# Substitutions in a minibinder against Ciona oxidized purine nucleoside triphosphate hydrolase

The target is oxidized purine nucleoside triphosphate hydrolase from Ciona.

Target sequence: MHRYVQCTLVQIFNDQKILLGMKKRGLGVGMWNGFGGKVEAGEDLKTAAARELKEESGLEVLTSNLMEVGLLLFEFVNSGVVLEANVFRAVEYKGVVTESEEMRPCWFDIKDIPYKDMWVDDVDWFPLMFKQKLFYGFMKFTEKNEMFSQELKVLENVEEF

Starting binder: MFSVNDDQREIVYELLKEIVKEAIKEGVTNKDELFDIGDEYLKDVDDKKVFQKAWGILDIASLIIAYKEENPDIDDDELLEEAITIIKGFL

In silico complex, binder last:
Amino acid sequence: MHRYVQCTLVQIFNDQKILLGMKKRGLGVGMWNGFGGKVEAGEDLKTAAARELKEESGLEVLTSNLMEVGLLLFEFVNSGVVLEANVFRAVEYKGVVTESEEMRPCWFDIKDIPYKDMWVDDVDWFPLMFKQKLFYGFMKFTEKNEMFSQELKVLENVEEF
Amino acid sequence: MFSVNDDQREIVYELLKEIVKEAIKEGVTNKDELFDIGDEYLKDVDDKKVFQKAWGILDIASLIIAYKEENPDIDDDELLEEAITIIKGFL
Repeated sequence: MHRYVQCTLVQIFNDQKILLGMKKRGLGVGMWNGFGGKVEAGEDLKTAAARELKEESGLEVLTSNLMEVGLLLFEFVNSGVVLEANVFRAVEYKGVVTESEEMRPCWFDIKDIPYKDMWVDDVDWFPLMFKQKLFYGFMKFTEKNEMFSQELKVLENVEEF
Repeated sequence: MFSVNDDQREIVYELLKEIVKEAIKEGVTNKDELFDIGDEYLKDVDDKKVFQKAWGILDIASLIIAYKEENPDIDDDELLEEAITIIKGFL
């Protein structure tokens, strides 16, 4: 039996830079990632994405400025959990980048993205995001958290989700 | 990337067991409260692989705590047993 957990993931851009956070606790601690977390009961996806971004980075984004990037499913086969990451990007924001208990943010030039210190799949879908291609991904991880399956598909519109 | 040896695995297991036991005793109801307990037990862990593995498993296990709200008939001993089973499945 699988439990599906809706999550958000927000990627913030400024010119030729992307904001990533060093994860300080929880799943993925010690790796760079975008900003996000679990969608709460009754909360729509863009509201959740903006809330988590503010909590983790200090940045404020209007939900109307969140642009859909794709959907990523992460299955950890031994847990019975599938994380559904609804991925957004934004280029307009307010506020000052601020370290939180969850994340230490840092700007990276797109050419210098630290893929070796990120989830193994990011190197495959980040280029699609840069080209503004909408995508769907489904990654499966062993009980030892090693990826053994990856499906990545470019979509023509969001309704194909 | 998150591979651990047998000695590291035992340390992860013991840390997570204590964290979950305390979380159940305290009656925590959300991830922030669980993670605050996690911080207390994990803040002094030097071994990077142990640190990362413990945090990852704790994050996944946090979904079991939410199950008490969805399954009000489950008692604390049953909840602990389920959490331990999940933890062992990731070790």

All structures and effects on binding are computed, not measured, and may be mistaken.

## The N-terminal loop and the contacts around target V29

The first mutant, S3A with F51Y, scores above the starting design and becomes the parent. On binder helix 3, Y51 rests against target V29 as the phenylalanine did, while A3 in the N-terminal loop comes just within reach of target K144 and E146. Binder D32 also gains a salt bridge to target R25, and binder L63 meets target K38. Neither substitution can be credited separately.

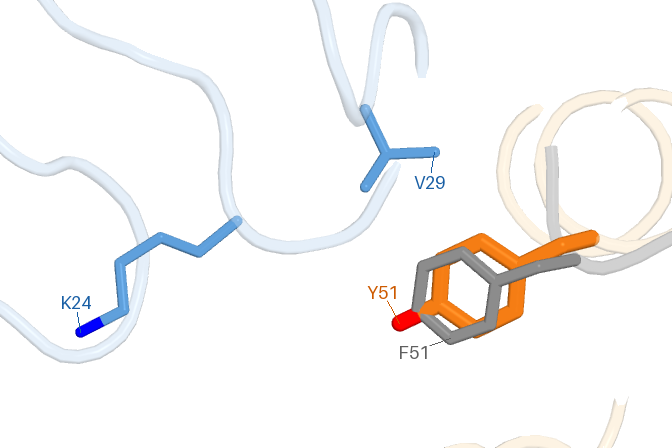
F51Y beside target K24 and V29, with the old side chain gray, the new one orange and target residues blue. Dashes in these pictures mark polar contacts in a single prediction; only those that persist from model to model count as bonds in the text.

Combining F35L, Y51L and Q52R sends computed binding sharply down. In the parent, F35 lies against target R25 and G26, Y51 and Q52 cover target V29, and Q52 hydrogen-bonds to that residue's backbone. The mutant cannot be placed reliably, so the loss of these contacts is only a possible cause.

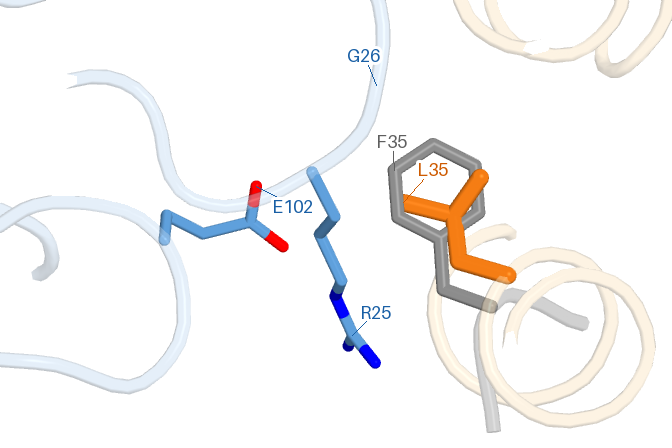
F35L with target R25, G26 and E102.

The mutant carrying M1E, A3L and E82D scores below the parent. Binder M1 lies against target L27, F76 and N145, a largely nonpolar patch that glutamate fails to engage. Binder L3 makes fuller contact with target K144 and E146, while the shorter D82 gives up a marginal approach to target R3. Despite some new packing along helix 3, binder D32 loses its salt bridge to target R25 and binder D59 its bonds to target K38, which may contribute.

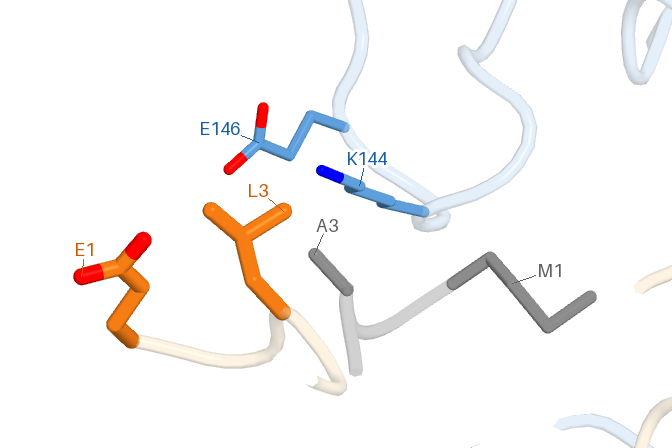
M1E and A3L near target K144 and E146, with the old binder laid onto the new pose.

## Helices 3 and 4

Computed binding goes up with I60M, and this mutant becomes the parent. The isoleucine only grazes target K38, whereas methionine reaches target L27 and L83. Its longer, unbranched side chain probably fits these leucines better, outweighing a lost hydrogen bond between binder S62 and target K38.

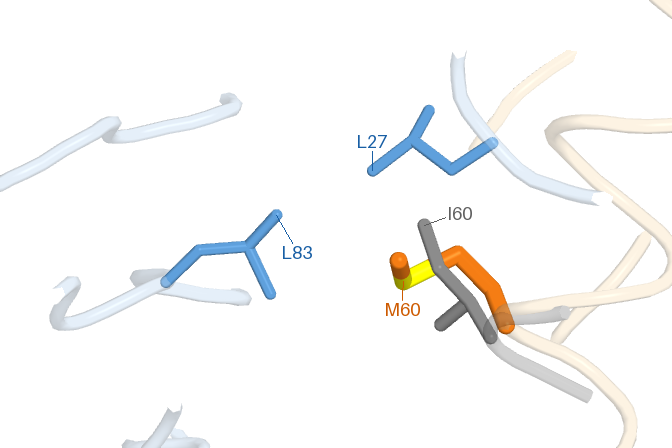
I60M with target L27 and L83.

Together, L63Q and F90T score far below the parent. Binder L63 lies against target R3, V5 and K38, but glutamine offers only a hydrogen bond to R3. On helix 4, F90 covers target F76, S79 and V81 and makes a backbone hydrogen bond to target N145, none of which persists with threonine. Binder M60 also leaves target L83, and binder D59 releases target K38. Lost nonpolar packing is a likely cause, though either site could dominate.

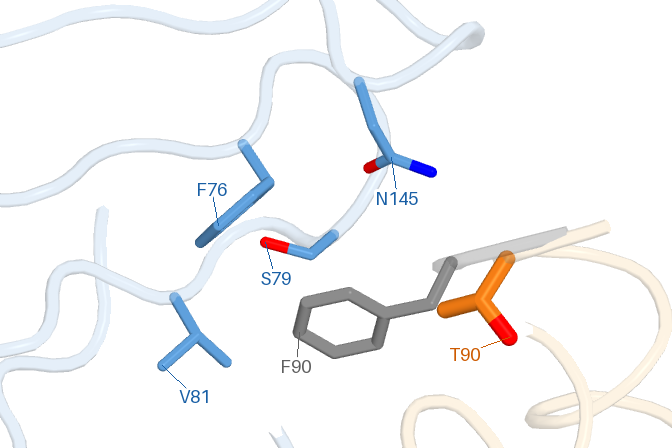
F90T with target F76, S79, V81 and N145.

With Q52W, G56W and F90L, computed binding goes down steeply. Tryptophan removes the Q52 amide that bonds to target V29 and adds bulk where G56 approaches target G26 and L27, while leucine replaces the ring facing target F76. Crowding is plausible, but there is no dependable model of the complex to confirm it.

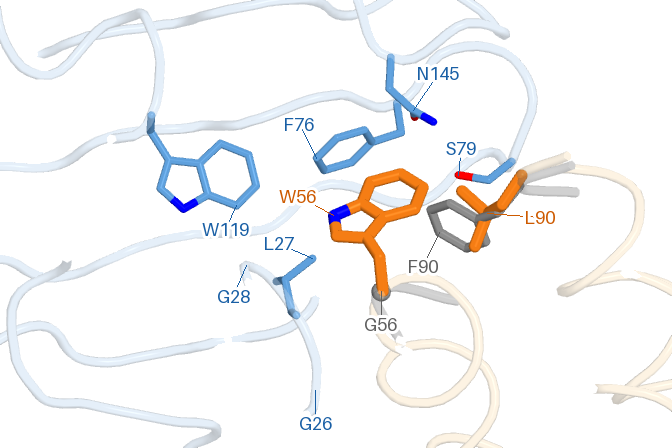
F90L and G56W among target residues including G26, L27, F76 and S79.

I84L scores about level with the parent and is not kept. Neither side chain at this helix 4 position makes lasting contact with the target, consistent with the lack of effect.

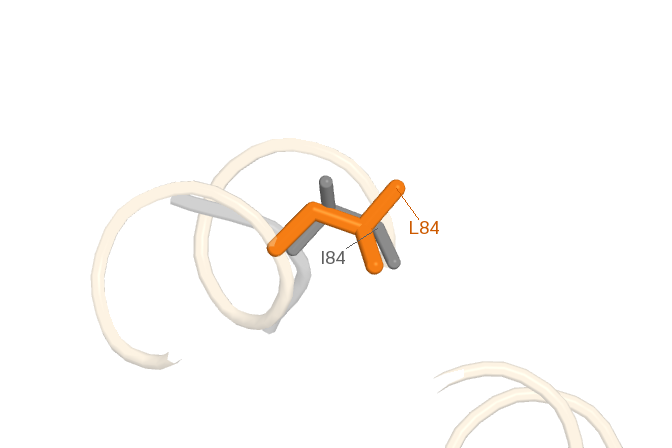
I84L, with no target residue close enough to be drawn.

D59Y alone brings computed binding far down. The binder's aspartate sits against target G26 and L27, hydrogen-bonds to the L27 backbone, and holds target K38 through a salt bridge and a backbone hydrogen bond. The mutant has no reliably modelled placement, but a large neutral ring presumably cannot stand in for a compact carboxylate here.

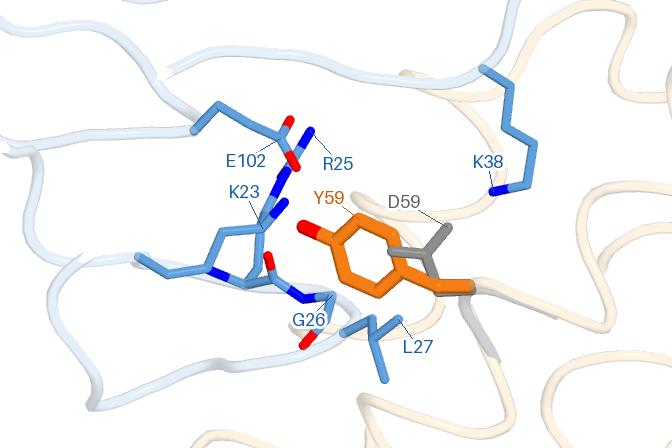
D59Y laid onto the parent's pose, near target residues including G26, L27 and K38.

## Helix 2 and the flanks of the interface

The F35I mutant scores far below the parent. Phenylalanine on helix 2 spans target R25 and G26, whereas isoleucine reaches only R25, and binder D32 loses its salt bridge to that arginine. Hydrophobicity alone seems insufficient, and the reach and flat face of the ring probably matter.

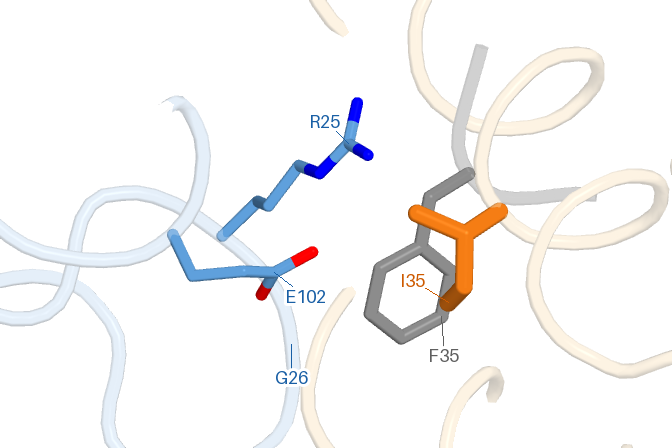
F35I with target R25, G26 and E102.

F2P leaves computed binding essentially unchanged, and the parent is retained. Proline gives up the phenylalanine's contact with target M31, which suggests that this contact contributes little.

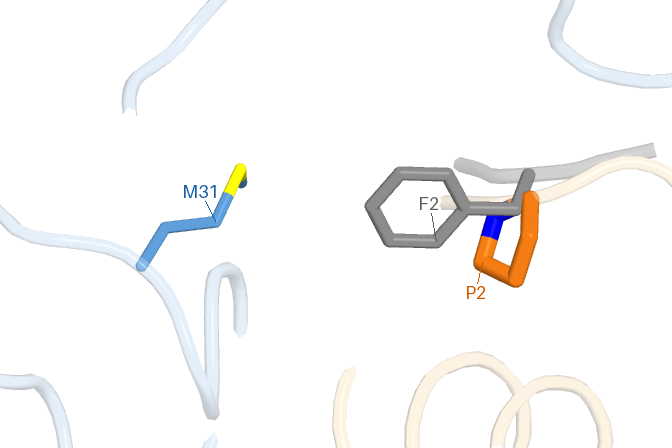
F2P beside target M31.

A3L, Y51F and F90W together score far below the parent. Binder L3 adds target K144 to the existing contact with E146, and binder F51 stays on target V29. Binder W90 still covers target F76, S79 and V81, but the backbone hydrogen bonds from binder positions 89 and 90 to target N78 and N145 disappear. The larger ring may displace the end of helix 4, although the largely preserved packing does not readily explain so large a drop.

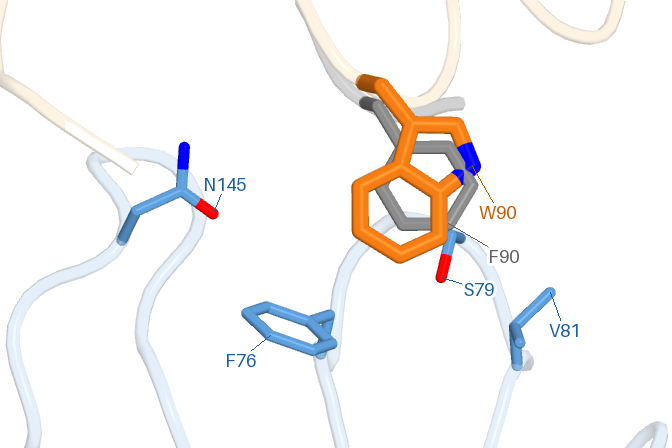
F90W with target F76, S79, V81 and N145.

When F2P is joined by K31E and D32K, computed binding goes up, and all three are carried forward. Previously, binder K31 sits near target K38 and binder D32 near target E102, each facing its own charge. Now E31 forms a salt bridge with target K38, and K32 pairs with target E101 in place of the old bridge to R25. Binder M60 also reaches target F76, and binder S62 regains its hydrogen bond to target K38. Since F2P alone is neutral, the paired charge reversals are the likely source of the gain.

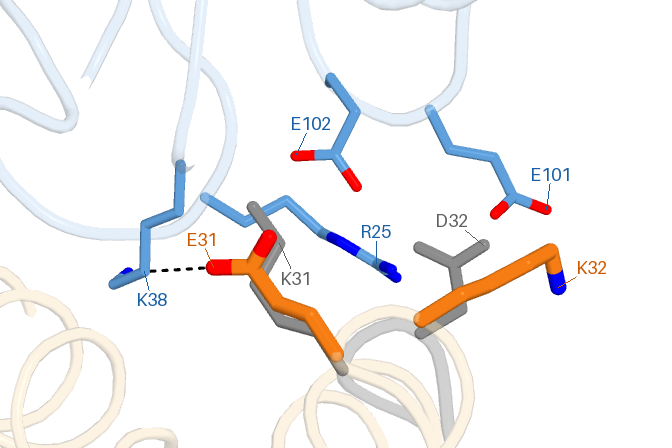
D32K and K31E with target R25, K38, E101 and E102.

## Helix 3 facing target R25 and K38

The combination of K32Y, K53Y and W55D scores far below the new parent. Binder W55 lies across target R25, G26 and V29, whereas aspartate bonds to R25 and the G26 backbone but leaves V29. Binder Y32 loses the bridge to target E101, and Y53 makes no lasting contact. The binder shifts, separating its F35 from target R25 and G26 and breaking the bridge from its D36 to R25. The new polar bonds apparently cannot make up for these losses.

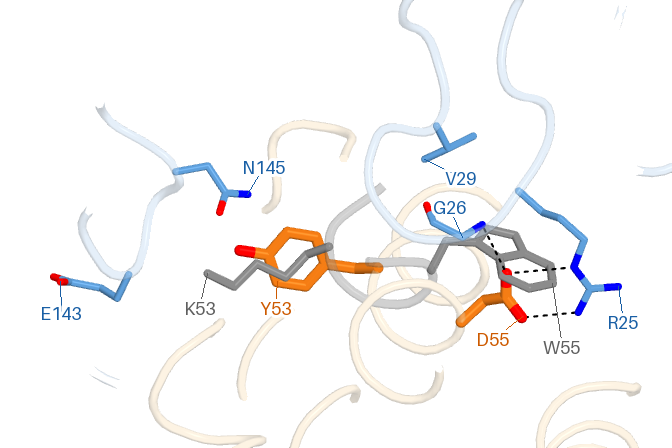
W55D and K53Y with target R25, G26, V29, E143 and N145.

Computed binding goes down with S62D. The serine's hydrogen bond to target K38 becomes a salt bridge with added packing, but binder L63 loses target V5. Because that lysine already pairs with binder E31 and D59, another carboxylate may add little while crowding negative charge together.

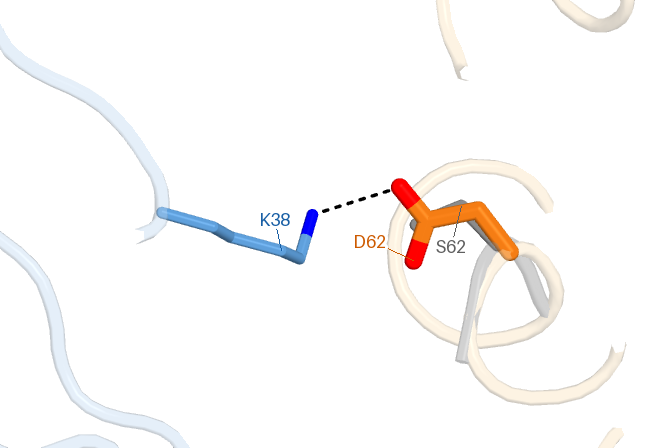
S62D beside target K38.

Pairing S62D with I86L also scores below the parent. Binder D62 again bridges to target K38, and L86 brushes target V81, where isoleucine has no lasting contact. This marginal addition does not appear to offset the aspartate.

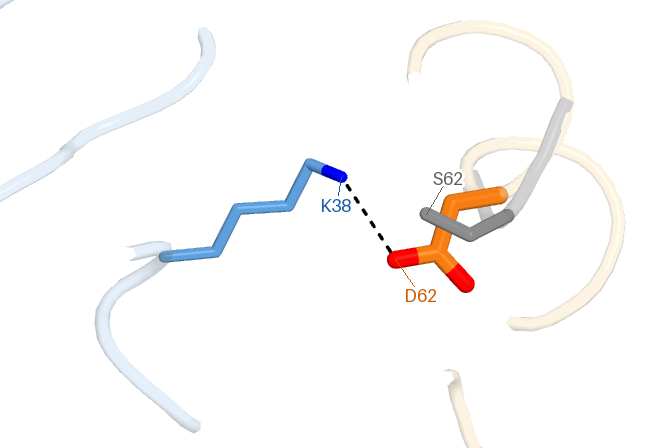
S62D in the double mutant, beside target K38.

## The assembled interface

The best design carries F2P, S3A, K31E, D32K, F51Y and I60M. It scores far above the starting binder, and its interface is predicted with confidence.

Final binder: MPAVNDDQREIVYELLKEIVKEAIKEGVTNEKELFDIGDEYLKDVDDKKVYQKAWGILDMASLIIAYKEENPDIDDDELLEEAITIIKGFL

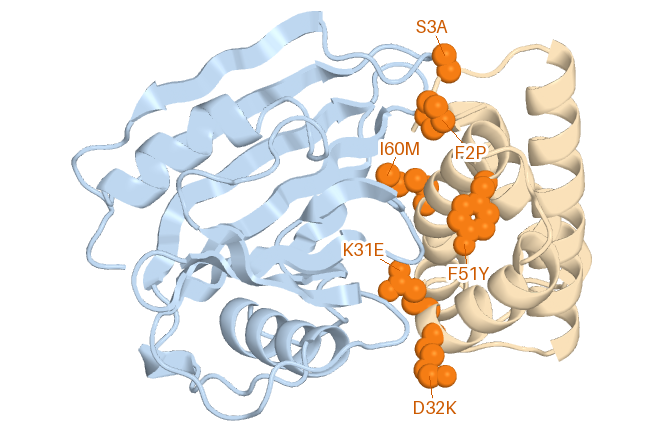
The final complex, with the target pale blue, the binder pale orange and side chains that differ from the start as orange spheres.

The predictions favor a binder that covers the target loop from R25 to V29 with aromatic side chains, F35 most clearly, along with W55 and Y51. They favor a compact acid at binder position 59, bonded to the target's L27 backbone and K38, and a flexible nonpolar M60 against target L27, F76 and L83. Binder Q52 supplies a hydrogen bond, and M1, L63 and F90 supply nonpolar packing, though these, like W55 and Y51, are tested only in combinations.

On helix 2, the favored charges complement the target: E31 faces target K38, K32 faces target E101, and the unchanged D36 and D39 face target R25. The predictions disfavor isoleucine at binder position 35, a bulky ring at 59 and an extra acid at 62. Less certainly, they argue against bulk at 56, resizing F90, and trading nonpolar packing for polar side chains, even when a new salt bridge or hydrogen bond results.